Target, a PF07611 domain protein from Leptospira: MKPLPEITRKAYDEMVEYTRSNGIRLIIVLMPIQIEEIFCRNRGLYHPLENYALRAATYFEKKGIPVLKLRKETSEMCGEVIEVSGEKKFSGIRDYFIPEDGHLTVSGNRWAKRVLEKQLKELEKNAF

Starting minibinder, 63 residues: MFVRKRVSSGKLDDEIIEILRELLPDRNVVKVIPVDENGDVYVYVASEDKEVERRISSLLDRI

Co-folded model of the target and the binder:
């Protein structure tokens, strides 16, 4: 895996040092790509479009900075039965993200909040 | 207040920021790394301290 570009790495180094020196907790949130193939990756196969985000995540993890990986919680977007407005249907990326707009739907906001709450609670539990 | 870098739409990040504001204590700095086809990196800082915002924004403008 290639390292981050030098200009990016230097900026991240300064951000990490600045936040640590000032007692500011830095948390990284890794958003999923809004492409169904990537959301529903089978068998853990890596996708080339994820390279930059994975390199950034690796950088922060090596520095001991928490990285919340929301994509690991996307299985419900991949053809599962869900309930929307009282009706059962098979899930898809469009139930969570507005097409071509990228905003979260009502279900998308509920998903994001649930996932962030879960991962933040796990983060706080491990910090003790 | 959030510091944004290379925000292509702002719409997805705004919703995530709103959730993070609800869930995180003051003085947290949050960097969101969305993955898109262009490989852009987005950084968001959730802080009430304007000097933190200015400093982080300045650093990220260099990327």
């Amino acid at each position: 895996m290639k390292p981050l570009p030098e200009i990016t790495r230097k900026a991240y180094d300064e951000m990490v040092e600045y936040t640590r020196s000032n007692g500011i907790r830095l948390i990284i949130v890794l958003m999923p790509i809004q492409i169904e193939e990537i959301f529903c990756r089978n068998r853990g196969l890596y996708h080339p479009l994820e390279n930059y985000a994975l390199r950034a995540a690796t950088y922060f993890e090596k520095k001991g900075i928490p990285v919340l990986k929301l994509r690991k919680e996307t299985s419900e977007m991949c053809g599962e039965v869900i309930e929307v407005s009282g009706e059962k249907k098979f899930s898809g990326i469009r139930d969570y993200f507005i097409p071509e707009d990228g905003h979260l739907t009502v279900s998308g906001n509920r998903w994001a909040k649930r996932v962030l709450e879960k991962q933040l609670k796990e983060l706080e539990k491990n910090a003790f | 207040m959030f510091v944004r870098k290379r925000v292509s739409s702002g719409k997805l990040d705004d919703e995530i920021i709103e959730i993070l504001r609800e869930l995180l204590p003051d003085r947290n700095v949050v960097k969101v790394i969305p993955v898109d086809e262009n490989g852009d990196v987005y950084v968001y800082v959730a802080s009430e301290d304007k000097e933190v915002e200015r400093r982080i924004s300045s650093l990220l403008d260099r990327i």

The site centered on an exposed target strand, where R25, I27, V29 and M31 formed backbone hydrogen bonds with the binder's second strand. On one side, the binder's first helix lay against the target helix spanning A112 to L120, and the preceding binder loop met target D101 to L104. On the other, the binder's second helix covered target E14, M15 and Y18. All structures and binding effects described here were computed, not measured.

## V29A/V30I

V29A/V30I was predicted to impair binding, so the starting design remained the incumbent, the best so far. Binder V29 had paired with the target strand and packed against target I24 and L26, whereas binder V30 made little contact. The variant could not be placed reliably, but alanine may have left that hydrophobic patch underfilled.

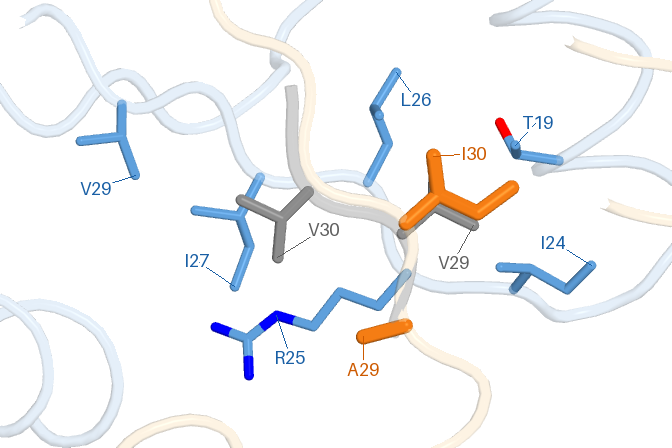
V29A/V30I overlaid on the earlier pose, with old side chains gray, new ones orange and target residues, including I24 and L26, blue. These views use one predicted model apiece and draw its polar contacts as dashes; the description keeps to bonds found in a majority of the models.

## V32I/I33Y/V41Y

Predicted binding was reduced by V32I/I33Y/V41Y, and the variant was dropped. Binder I33 had nestled among target I28, L30, A53, A56 and F60, while the other mutated positions only grazed the target. No dependable pose emerged. Tyrosine may have been too bulky or polar for that nonpolar pocket.

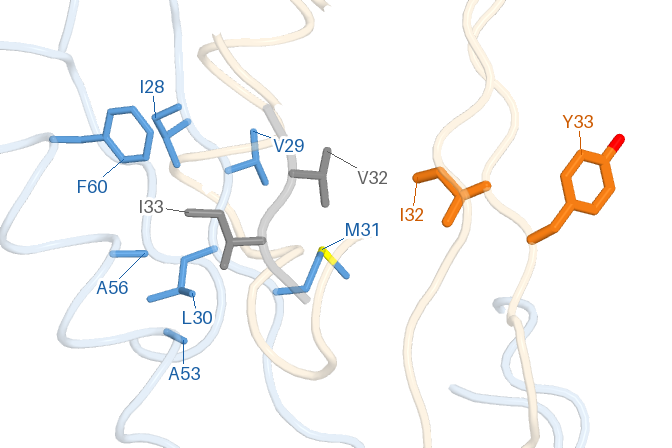
I33Y and V32I on the earlier pose, near target I28, L30, A56 and F60.

## N28I/K31M

N28I/K31M was predicted to stabilize the complex and became the incumbent. Binder I28 packed against target R25, which asparagine had only brushed. Binder K31 had hydrogen-bonded to target Y12 and lain against target I28 and F60, so removing its charge from these largely nonpolar surroundings may have helped. However, the methionine made little contact in this model, leaving the gain poorly explained.

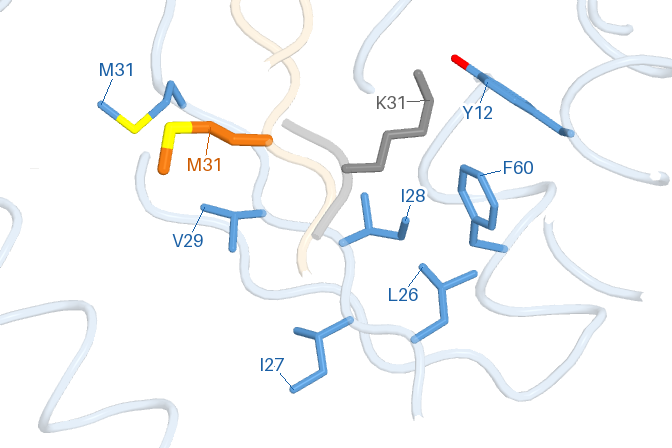
K31M beside target Y12, I28, V29 and F60.

## V30W/Y44F/I56W

V30W/Y44F/I56W was predicted to destabilize the complex severely and was discarded. Binder I56 had rested on target M15 and Y18; binder V30 was peripheral, and Y44 had no persistent contact. The variant's placement was uncertain, so crowding by the large tryptophans is only a plausible cause.

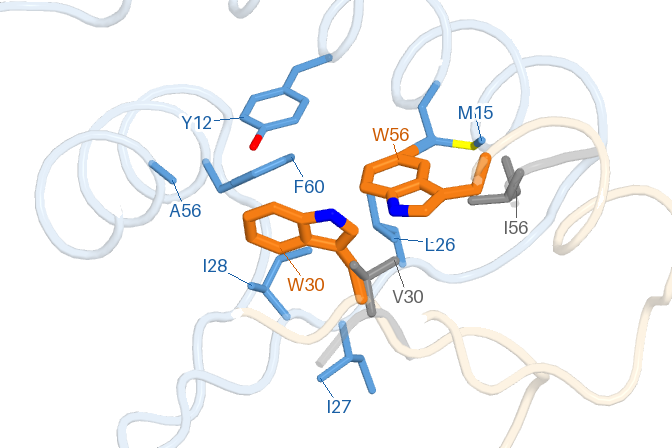
V30W and I56W with target Y12, M15, L26 and F60.

## P34Q/E37R/R55K

Predicted binding was greatly improved by P34Q/E37R/R55K, which became the incumbent. Binder Q34 packed against target M31 more fully than proline had, and binder K55 kept the contact with target Y18. Binder V3 also gained contact with target Y52. Replacing proline may have regularized the pairing strand, though no mutation was tested alone. Binder R37 sat near the like-charged target R94, which offers no explanation for the gain.

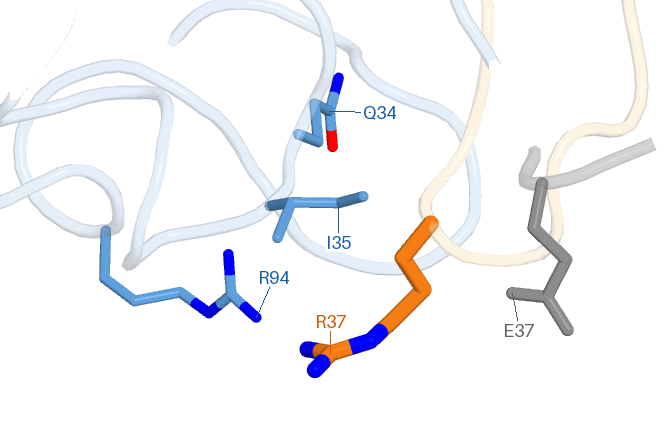
E37R near target Q34, I35 and R94, with the old binder overlaid on the new pose.

## L12A/I19L/V30A

L12A/I19L/V30A left predicted binding essentially unchanged and was not kept. Binder L19 covered target A112, K113 and L116 as isoleucine had. Binder A12 gave up packing against target L104, and binder E22 lost its salt bridge to target K113. Closer contact of binder A30 with target I27 perhaps helped compensate.

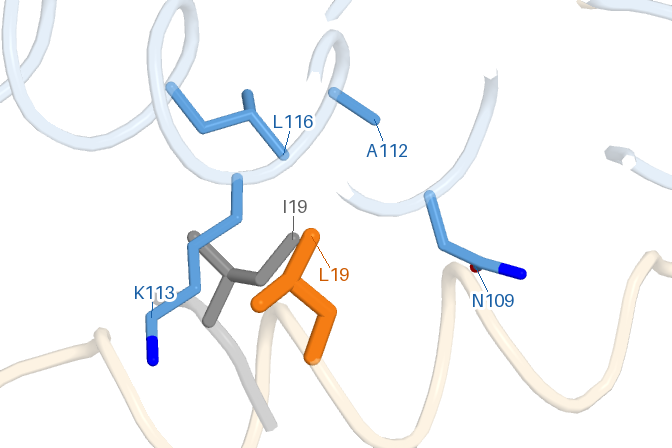
I19L against target N109, A112, K113 and L116.

## E15V/L20I

E15V/L20I was predicted to impair binding sharply, and the incumbent stayed. Binder L20 had leaned on target L116, while binder E15 skimmed target L104 and N109. The variant had no trustworthy pose to explain the loss. Both new residues are beta-branched, which could have weakened the binder's first helix.

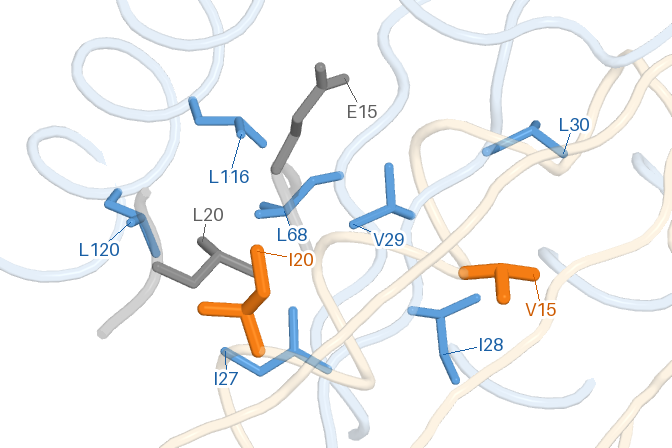
E15V/L20I superimposed on the earlier pose, with target I27, V29, L116 and L120.

## L23M/R27K/K55R

With L23M/R27K/K55R, predicted binding was about the same, so the incumbent stood. Binder M23 retained leucine's contacts and also reached target K113. Binder K27 lost arginine's hydrogen bond to the backbone of target N22 but preserved strand pairing. Either basic residue at binder position 55 lay against target Y18.

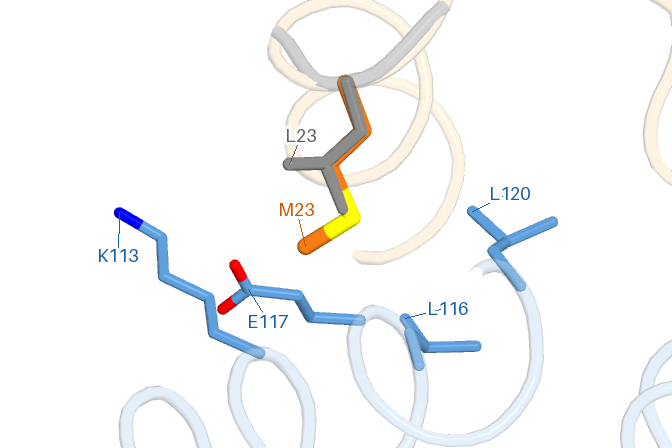
L23M alongside target K113, L116, E117 and L120.

## L12P/I19T/L20N

L12P/I19T/L20N was predicted to destabilize the complex and was set aside. Binder T19 still touched target K113 but no longer A112 or L116, and binder N20 put a polar amide against target L116. Binder P12 traded packing on target L104 for a backbone hydrogen bond to target H103. Poorer hydrophobic cover may have outweighed the new polar contacts.

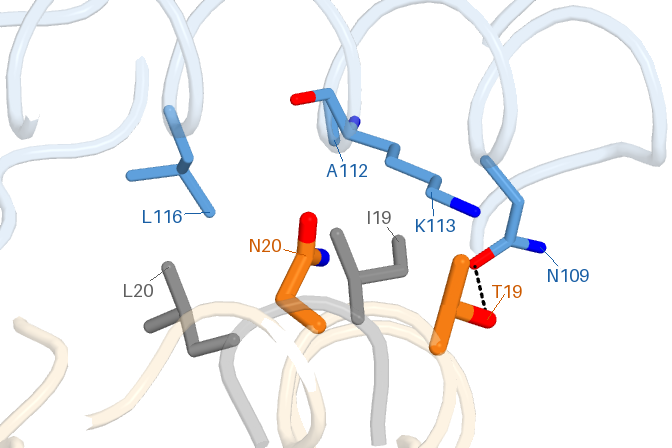
I19T and L20N near target A112, K113 and L116, with the old binder placed on the new pose.

## R6Y/I28D/V29Y

Predicted binding was greatly reduced with R6Y/I28D/V29Y, which was not carried forward. Binder D28 formed a salt bridge with target R25, and binder position 6 stayed off the interface. Binder Y29 kept the backbone pairing but lost contact with target I24, suggesting that the ring fitted this patch less well than valine.

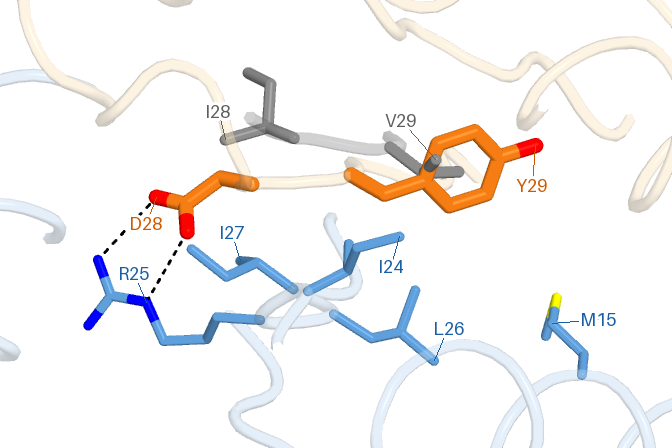
V29Y and I28D beside target I24, R25 and L26.

## I19H/V32I/E51N

I19H/V32I/E51N was predicted to improve binding and took over as the incumbent. Binder I32 reached target V29 as well as M31, while binder N51 only grazed target Y18. Binder H19 kept contact with target K113 but gave up A112 and L116. Elsewhere, binder G10, K11 and D13 gained hydrogen bonds to target H103, D101 and N109, respectively. These and the fuller strand packing may have offset the contacts lost along the first helix.

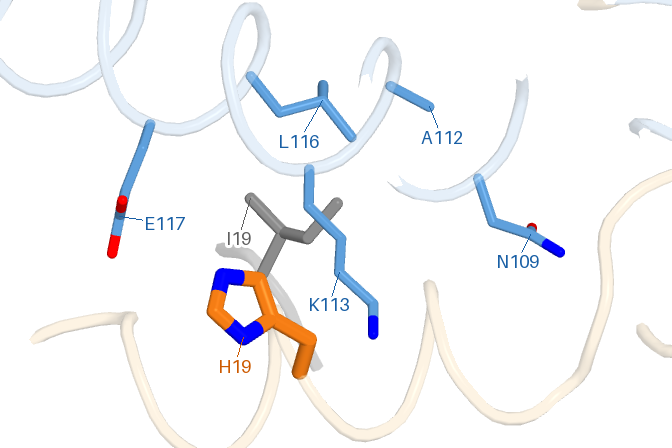
I19H facing target A112, K113 and L116.

## G10T/D36I/L59R

G10T/D36I/L59R made no appreciable difference to predicted binding and was not adopted. Binder T10 preserved the hydrogen bond to target H103, which required only its backbone, and binder position 36 remained marginal. Binder R59 stayed against target E14 while exchanging target M15 for Y18, suggesting a tolerant position.

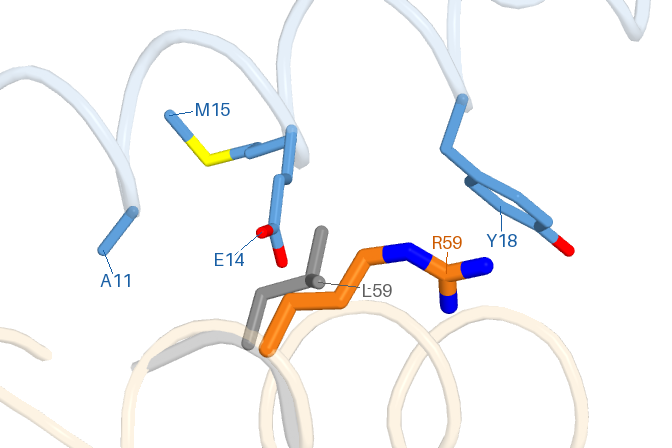
L59R with target A11, E14, M15 and Y18.

## I33F/I56L

The incumbent held against I33F/I56L, which was predicted to impair binding. Binder F33 kept the strand pairing and reached target Y12, I28, A56 and F60, but left Y52, while binder M31 lost contact with target Y12. Binder L56 touched the same residues as isoleucine. The ring may have crowded its neighbor in the pocket, although an effect of leucine's shape cannot be excluded.

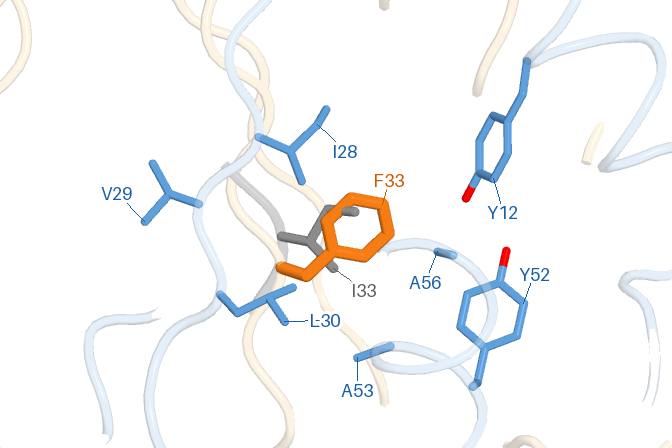
I33F among target Y12, I28, L30, Y52 and A56.

## L20R/L23Y/G39A

L20R/L23Y/G39A was predicted to destabilize the complex strongly and was rejected. Binder R20 brought a charged side chain against the nonpolar target L116, a likely mismatch. Binder Y23 scarcely reached target E117, where leucine had packed, and binder E15 lost its salt bridge with target K113. Contact at binder position 39 stayed minimal.

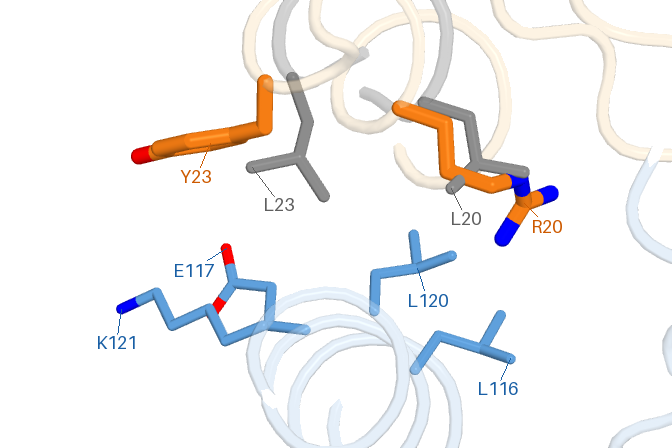
L23Y and L20R near target L116, E117, L120 and K121.

## I33L/N51S/L59Y

Predicted binding was effectively unchanged by I33L/N51S/L59Y, leaving the incumbent in place. Binder L33 maintained strand pairing and contact with target L30, though not Y52, and binder S51 made no lasting contact. Binder Y59 added packing against target Y18, possibly balancing the lost hydrogen bond between binder D13 and target N109.

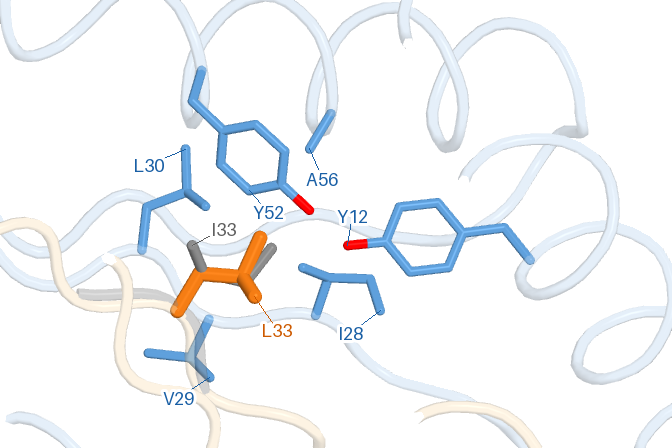
I33L near target I28, L30, Y52 and A56.

## P25N/V29N/R37W

P25N/V29N/R37W was predicted to impair binding severely and was dropped. Binder N25 barely reached target E124, and binder W37 picked up contact with target I35. Binder N29 kept its backbone hydrogen bonds but lost packing against target L26. A polar amide probably suited this hydrophobic patch poorly.

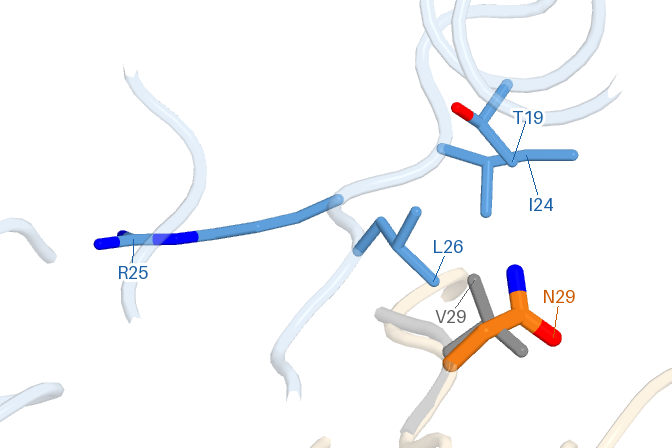
V29N next to target T19, I24, R25 and L26.

## The resulting design

The best design was the I19H/V32I/E51N variant, which also carried N28I/K31M and P34Q/E37R/R55K. Its predicted binding was greatly improved over the start, and its interface was modelled with confidence.

Final sequence: MFVRKRVSSGKLDDEIIEHLRELLPDRIVVMIIQVDRNGDVYVYVASEDKNVERKISSLLDRI

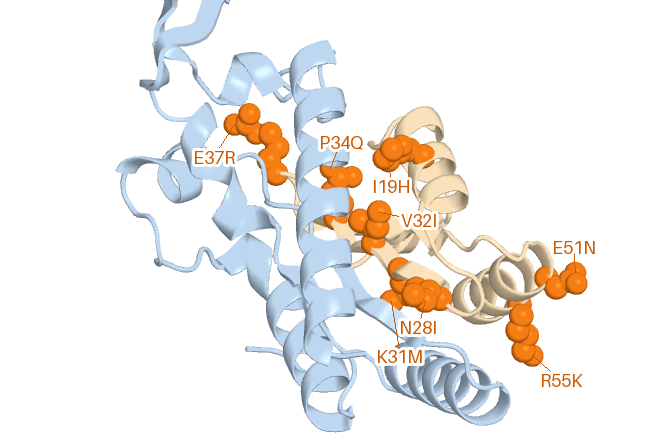
The whole final complex, with the target pale blue, the binder pale orange and side chains that differ from the start as orange spheres.

## What the target wants

The predictions favored a binder strand paired with target R25 to M31 and lined with nonpolar side chains of moderate size. Binder V29 covered target I24 and L26, and binder M31 ultimately settled among target Y12, M15, I28 and F60. Binder I32 and Q34 lay against target M31, and isoleucine or leucine at binder position 33 met target L30.

On the flanks, the favored design placed binder L20 on target L116 and binder I56 on target M15 and Y18. Polar contacts included hydrogen bonds from the binder's G10 to D13 loop and salt bridges from binder E15 and R62 to target K113 and E14, respectively. Binder positions 19, 55 and 59 tolerated some variety.

The predictions disfavored variants that replaced binder V29, L20 or I56, or put an aromatic ring at position 33, even when backbone pairing survived or new contacts appeared. Because mutations always came in groups, these preferences at individual positions remain inferences.